# Side chains at a minibinder interface with a PrcB C-terminal domain protein

A tryptophan on a β-strand, with valine, isoleucine and leucine side chains nearby, marked the binding site on the target, a PrcB C-terminal domain-containing protein from Micromonosporaceae. All structures and binding effects described here were predicted by computation, and none was measured.

Target sequence: MVEGLLPFRDIGSLVRPRQDLSEGLHVVRDADEWARHWAKSSSGSSFGPPAAAVDWQTEMCVVAALGTRPSGGYQVLINTIEVVGGGLTVVAWEIRPGNCVVTCALTHPFHAVATPARTAPASLIKLVAEQDCEATDY

Starting minibinder, 66 residues: SVKEIKRRLFGELRRESRKAFERGELSPEFMLRVIRRMNEESSFDIEISDEDLQALYELLKKFFAR

Predicted complex (target, then binder):
């Protein structure tokens, strides 16, 4: 397996009042498994990104989820996916609102990407960035 | 943008860690010093748990050794 960075493309990022995913990393390899990760509307439509957005023959989904957060202003962003030592390591950022103005509602942030399918075990490393809305930008 | 700033900051940590690795000086403590410097220079406070710091250190060591 060639080591180094894997390309990936965004397939969804949402801050929902409903928790569909537990906190952590989710690697999903087929459409049926994908459908089970997301709640459905009363009409049966999935609340998650559509399975049709992914080519399940050559791709897999990687989702980083924060679980429940107490307010708006939280995000999770996958930074890199790397093949190293026979495994996949996902490095992601958790952005916290710090002193910034936020909505007063529970949220469940996630970031889902499609990447070339790999069978290697995957792990998550998370960096946290606290925003400072009172600071001058760079 | 927030995305661009974060990518730049991670890139800086990675680059400084590579230099330290080449000198035989890479450590989790070194990486925390780089993070502290980046925090002084940005509108973000970057934090990392001890567990994730150790995992990132091991990741970068493996990557740089190949």
């Amino acid at each position: 397996m060639v080591e180094g960075l894997l390309p990936f493309r965004d397939i969804g990022s949402l801050v929902r009042p409903r928790q569909d995913l537990s906190e952590g990393l989710h690697v999903v390899r087929d459409a049926d498994e994908w459908a089970r990760h997301w709640a459905k509307s009363s009409s049966g439509s999935s609340f998650g990104p559509p399975a049709a957005a992914v080519d399940w023959q050559t791709e897999m989904c990687v989702v980083a989820a924060l679980g429940t957060r107490p307010s708006g202003g939280y995000q999770v962003l996958i930074n890199t996916i790397e093949v190293v030592g026979g495994g996949l390591t996902v490095v992601a950022w958790e952005i916290r609102p710090g002193n910034c103005v936020v909505t007063c509602a529970l949220t469940h942030p996630f970031h889902a990407v499609a990447t070339p399918a790999r069978t290697a075990p995957a792990s998550l490393i998370k960096l946290v960035a606290e925003q400072d809305c009172e600071a001058t930008d760079y | 943008s927030v995305k661009e700033i974060k990518r730049r900051l991670f890139g800086e940590l990675r680059r400084e860690s590579r230099k330290a690795f080449e000198r035989g000086e890479l450590s989790p403590e070194f990486m925390l010093r780089v993070i502290r410097r980046m925090n002084e220079e940005s509108s973000f406070d970057i934090e990392i748990s001890d567990e994730d710091l150790q995992a990132l250190y091991e990741l970068l060591k493996k990557f740089f050794a190949r």

Helix 1 of the binder placed Lys6 against that tryptophan, Trp93, and Phe10 against target Asn79, Val91 and Leu127. A binder loop that included residues 43 to 48 made backbone hydrogen bonds with target Val128, Glu130 and Asp132. Helix 3 covered target Ile125, Val84 and Thr89. Each step made one change to the working design, the best variant up to that point, and was judged against it.

## Helices 2 and 3

Step 1 made M38E in binder helix 2, and the modelled interface deteriorated. Neither methionine nor glutamate held a steady contact with the target, yet binder Lys3 lost its packing against target Leu77, as did Phe10 against target Leu127. The effect was probably indirect, perhaps through a shift of helix 1.

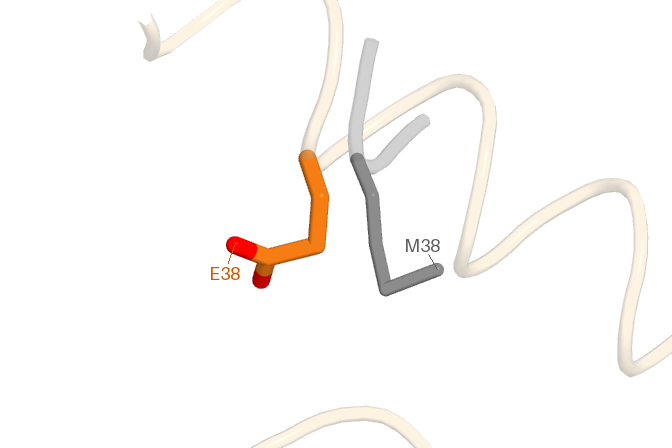
M38E is shown with the old side chain gray and the new one orange; target residues, blue in close-ups, were too distant to be drawn. In every panel, a dashed line is a polar contact in that particular model; some don't hold up in repeat predictions, and the text doesn't count them.

L59P, in helix 3, was predicted to be very harmful in step 2. Leu59 had rested on target Val84, Thr89 and Ile125, whereas the proline variant could not be placed reliably on the target. Proline lacks a backbone amide hydrogen and may have distorted the helix.

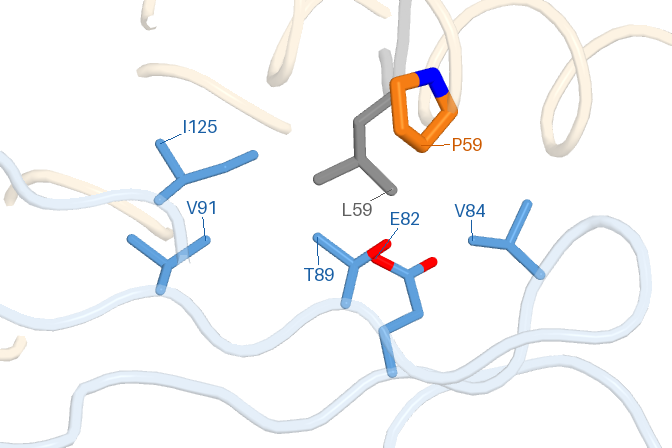
L59P is shown with target Glu82, Val84, Thr89, Val91 and Ile125.

For D52G, earlier in the same helix, the predicted effect in step 3 was negative. Asp52 had lain against target Ile125, which glycine only grazed. Lost packing and the low helix propensity of glycine could both have contributed.

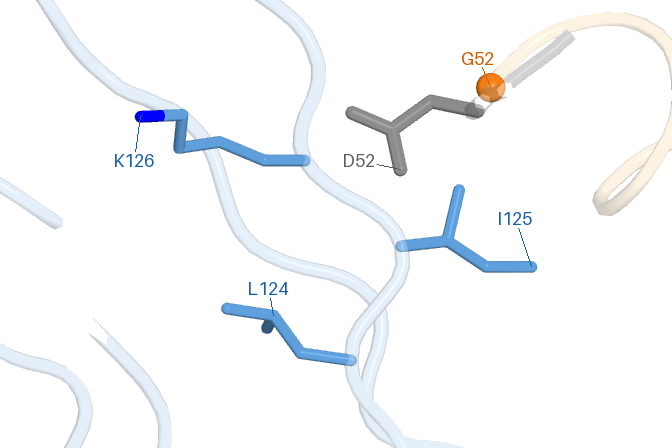
D52G appears beside target Leu124, Ile125 and Lys126.

Step 4 tried L59T, which left the modelled interface about the same and was not kept. Threonine retained the contact with target Thr89 but gave up Val84 and Ile125, while binder Asp52 gained a hydrogen bond to the backbone of target Lys126. This tolerance suggested that proline had failed through its backbone more than through lost bulk.

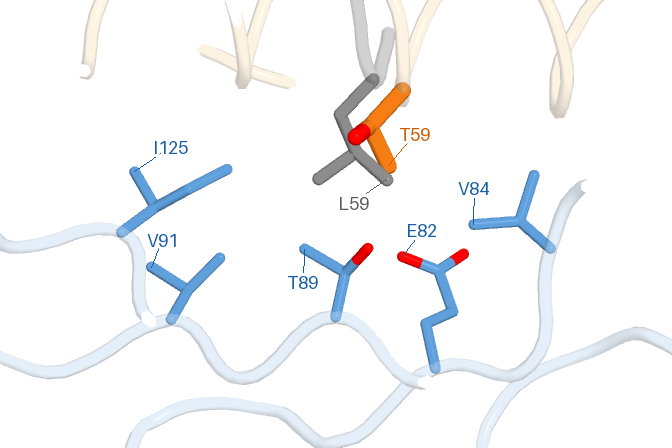
L59T is drawn among target Glu82, Val84, Thr89, Val91 and Ile125.

## The hydrophobic face and its acidic border

With I46E in the binder loop, the modelled interface deteriorated sharply in step 5. Ile46 had leaned on target Trp93, and the glutamate variant had no dependable binding arrangement. A carboxylate is costly to remove from water and probably made a poor cover for the indole ring.

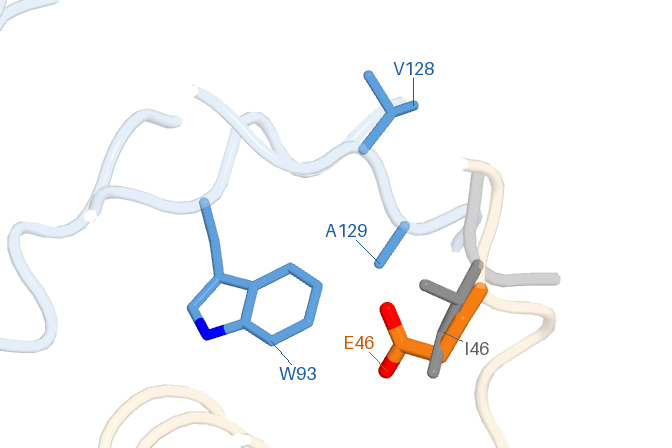
I46E is shown with target Trp93, Val128 and Ala129.

Step 6, L56G in helix 3, had a strongly negative predicted effect. The packing of Leu56 against target Ile125 shrank to a marginal touch, and a new hydrogen bond from binder Asp52 to the target Lys126 backbone did not compensate. Glycine could have left a cavity, loosened the helix, or both.

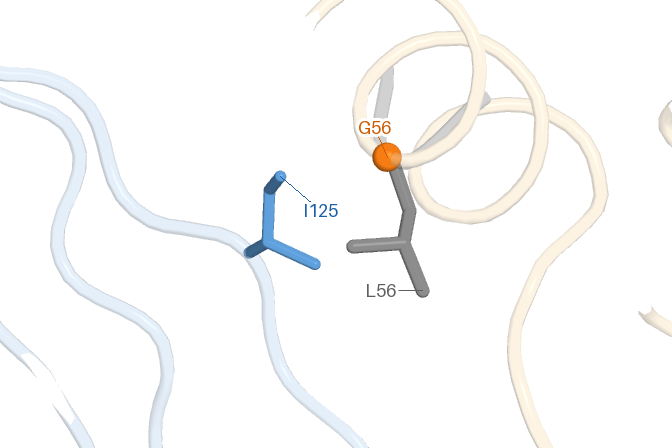
L56G appears next to target Ile125.

R14E, in helix 1, was predicted to be helpful in step 7 and entered the working design. Arg14 had formed a salt bridge with target Glu82, while Glu14 had no lasting target contact, so the contacts did not explain the gain. One possibility was a better charge balance within the arginine-rich helix.

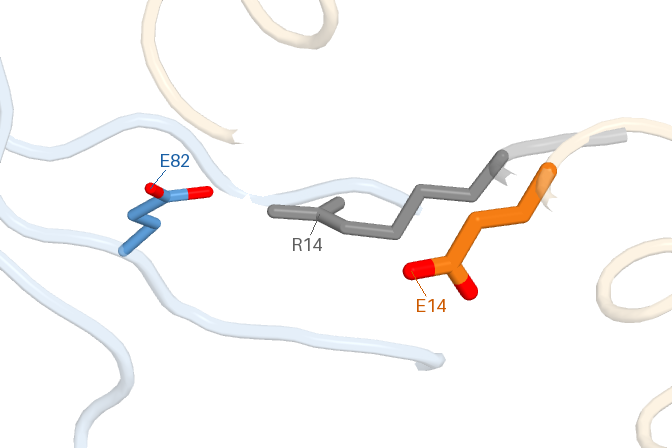
R14E is drawn with target Glu82.

In step 8 the loop change I48V was predicted to be harmless, though without benefit, and Ile48 stayed. Valine met target Leu127 just as isoleucine had. Both are β-branched and nonpolar, and the extra carbon apparently mattered little.

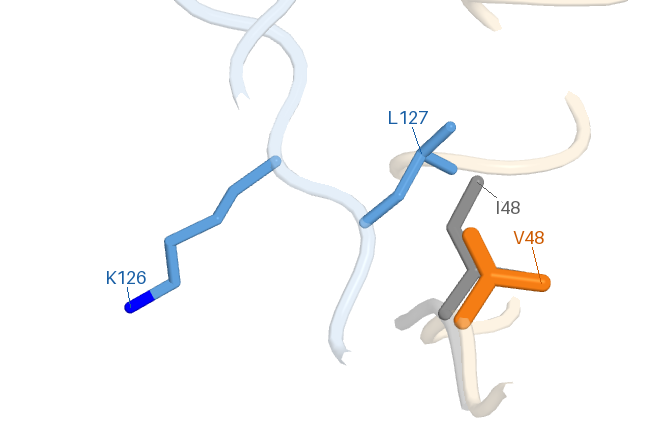
I48V is shown beside target Lys126 and Leu127.

Step 9 introduced I46L nearby, and the predicted effect was negative. Both isomers contacted target Trp93, so no lost partner accounted for the result. The β-branch of isoleucine may have fitted the ring better, or favored the extended backbone with which this loop paired to the target.

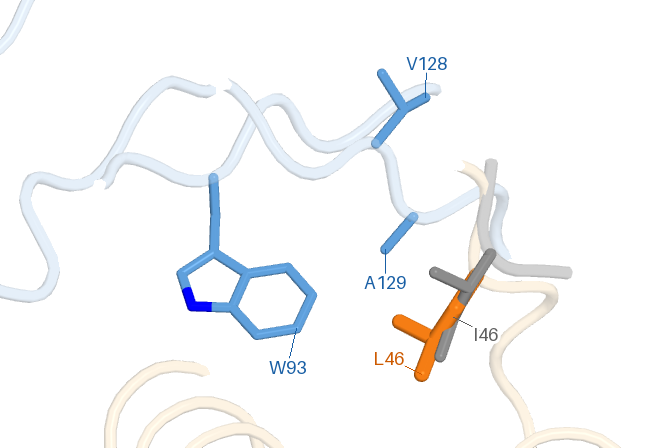
I46L appears with target Trp93, Val128 and Ala129.

The modelled interface deteriorated greatly with L56A in step 10. Alanine still reached target Ile125, but offered much less nonpolar surface than leucine. Because alanine suits helices well, missing side-chain volume was the likelier common cause of the glycine and alanine results at this helix 3 position.

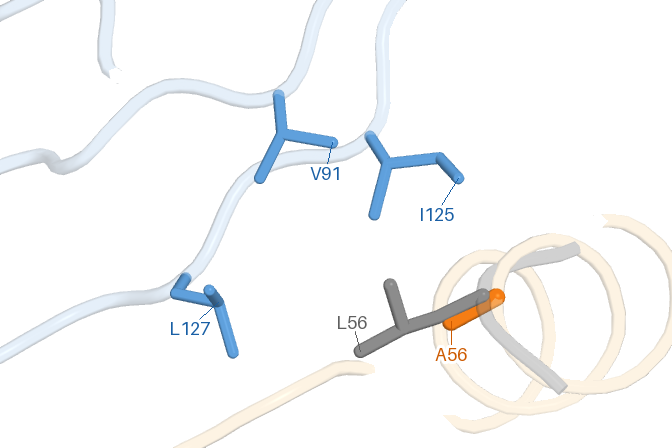
L56A is drawn among target Val91, Ile125 and Leu127.

## The periphery of the site

Step 11 placed V2N at the start of helix 1, and the modelled interface improved. Val2 had contacted only target Ile95. Asparagine kept that contact, added packing against target Leu77 and formed a hydrogen bond with target Gln75, so its amide seemed to suit this partly polar edge. V2N joined R14E in the working design.

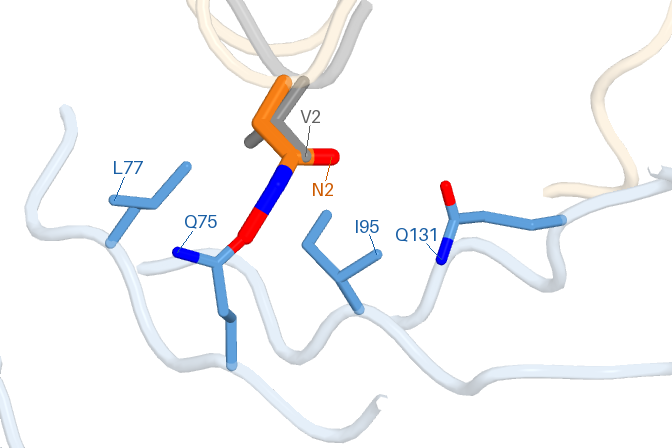
V2N is shown with target Gln75, Leu77, Ile95 and Gln131.

S42G, in the binder loop, had a strongly negative predicted effect in step 12. Ser42 had merely brushed target Asp137, yet the glycine variant could not be positioned with confidence. So slight a contact hardly explained the loss; added flexibility just ahead of the strand-pairing segment was a plausible cause.

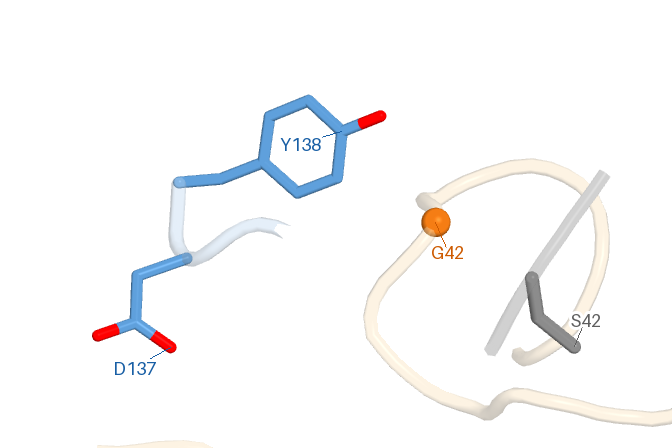
S42G appears near target Asp137 and Tyr138.

The predicted effect of A55K in helix 3, step 13, was neutral, and Ala55 was retained. Lysine lay against target Ile125 as alanine had, and binder Asp52 gained the hydrogen bond to the target Lys126 backbone. The methylene chain of lysine presumably supplied the packing while its charge stayed in solvent.

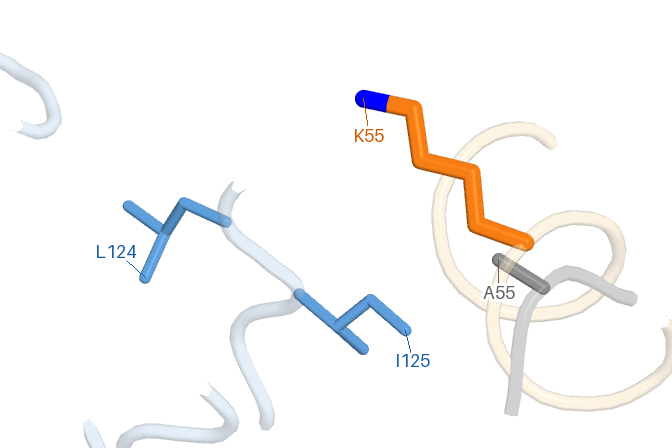
A55K is drawn beside target Leu124 and Ile125.

## The strand-pairing loop and the surface around target Leu127

Step 14 made I48W, which was predicted to be severely harmful. Ile48 had fitted against target Leu127, but no reliable complex emerged with tryptophan. Since valine had been tolerated, the indole was probably too large for the space.

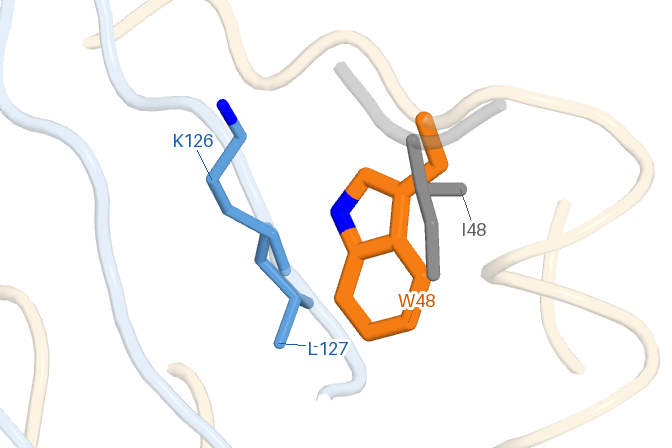
I48W, laid onto the pose of the earlier design, is shown with target Lys126 and Leu127.

I48E followed in step 15, and the modelled interface deteriorated steeply. In place of the contact with target Leu127 there was again only an uncertain placement of the binder. Glutamate is much smaller than tryptophan, so its charge beside a nonpolar partner was the more likely problem.

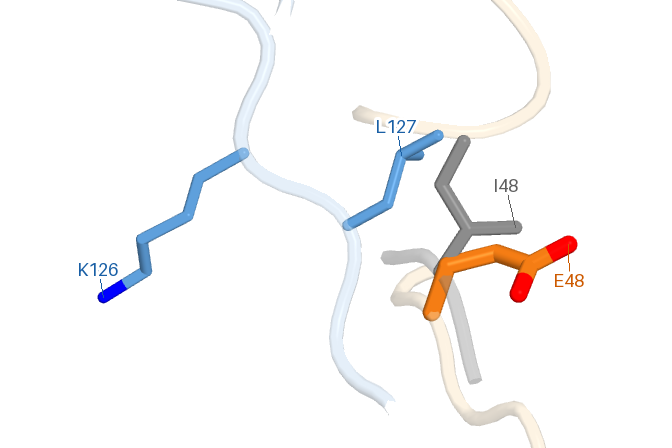
I48E appears with target Lys126 and Leu127.

In step 16, E47R reversed a loop charge with no appreciable predicted effect and was not adopted. In the working design, Glu47 formed a salt bridge with target Arg96 but sat near the like-charged target Glu130. Arginine exchanged those relationships, and the backbone hydrogen bond to target Val128 persisted. Elsewhere, binder Asp45 came close to Glu130, and binder Asp52 bonded to the target Lys126 backbone. Attractions and repulsions appeared roughly to cancel.

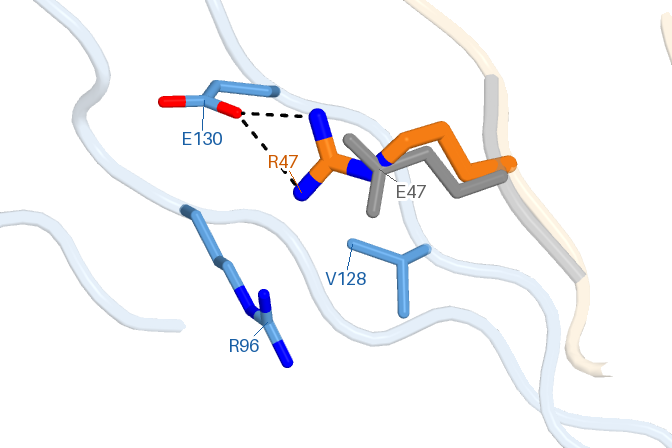
E47R is drawn with target Arg96, Val128 and Glu130.

F10M in helix 1 left the modelled interface essentially level in step 17, so Phe10 remained. Methionine kept target Asn79 and Leu127 as partners and traded Val91 for Trp93. Binder Leu59 lost contact with target Ile125, while binder Asp52 gained its bond to the target Lys126 backbone. A flexible nonpolar chain could apparently stand in for the ring.

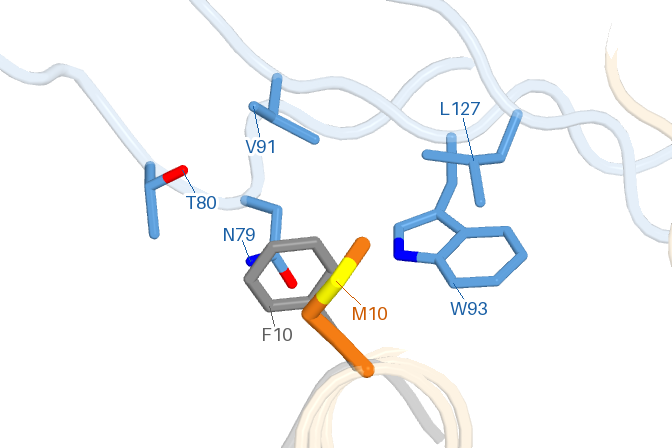
F10M is shown among target Asn79, Thr80, Val91, Trp93 and Leu127.

Step 18 returned to the loop with I46F, and the predicted effect was strongly negative. Phenylalanine preserved the contact with target Trp93 and also reached Leu127, while binder Asp45 came near the like charge of target Glu130. The larger ring may have displaced the loop. Together with the leucine and glutamate results, this pointed to a need for both the shape and the nonpolar character of isoleucine.

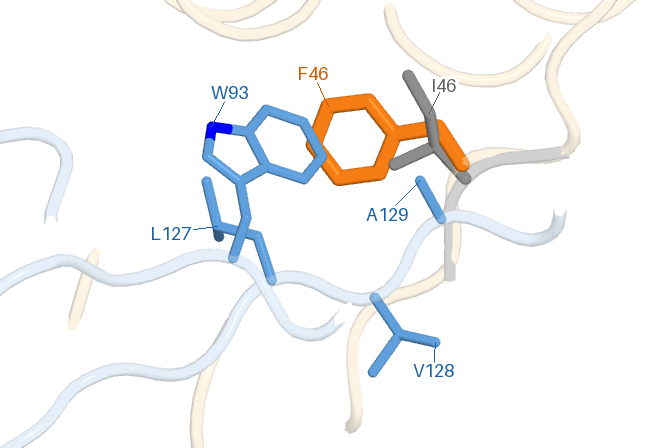
I46F appears with target Trp93, Leu127, Val128 and Ala129.

## Helix 3 beside target Glu82

With F63R in helix 3, the modelled interface improved in step 19, and the change was kept. Phe63 had rested against target Glu82; arginine maintained that packing and added a salt bridge, probably a better match for an acidic partner. Elsewhere, binder Lys6 gained packing with target Ile95, binder Phe44 with target Glu130, and binder Arg7 formed a hydrogen bond to the target Asn79 backbone. Binder Asp45 lost its backbone hydrogen bond to Glu130, so the net gain may not have been purely local.

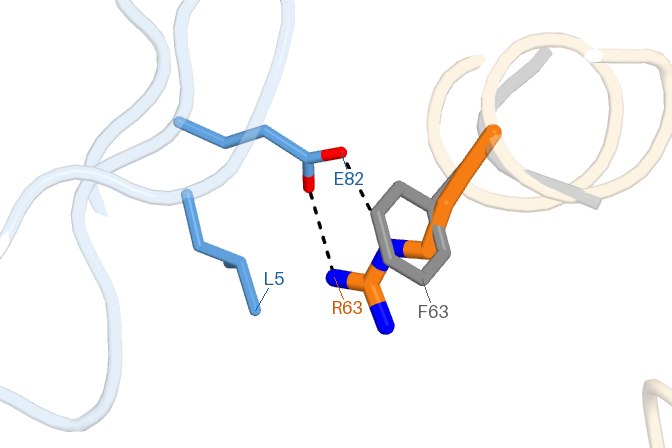
F63R is drawn beside target Leu5 and Glu82.

## The interface as a whole

The best design overall carried V2N, R14E and F63R. Its interface was modelled with confidence and was predicted to be far better than that of the starting design.

Final sequence: SNKEIKRRLFGELERESRKAFERGELSPEFMLRVIRRMNEESSFDIEISDEDLQALYELLKKRFAR

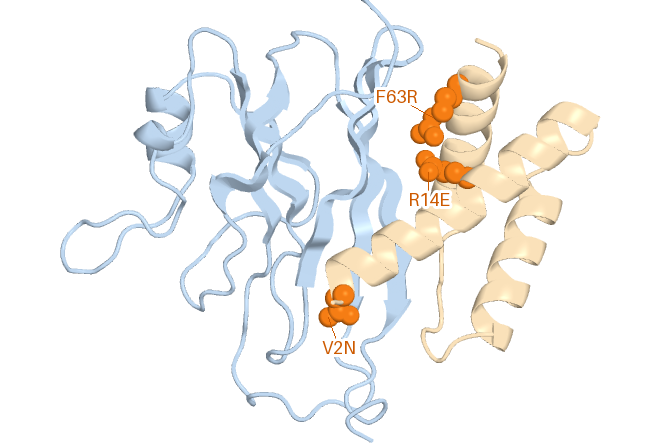
The whole final complex is shown with the target pale blue, the binder pale orange and the side chains that differ from the start as orange spheres.

The predictions favored a binder that paired its loop backbone with target Val128 and covered the neighboring nonpolar surface with closely fitted side chains. That meant isoleucine at binder position 46 against target Trp93, isoleucine or valine at 48 against Leu127, and leucine at 56 against Ile125. Other binder positions were more permissive: 10 accepted phenylalanine or methionine, 59 leucine or threonine, 55 alanine or lysine, and 47 either charge.

Around this core, the predictions favored arginine at binder position 63 facing target Glu82, glutamate over arginine at 14, and asparagine at 2, although in the final model Asn2 retained only its contact with target Ile95. They disfavored glutamate or a large aromatic ring at 46 and 48, even leucine at 46, a small residue at 56, proline at 59, glycine at 42 or 52, and glutamate at 38.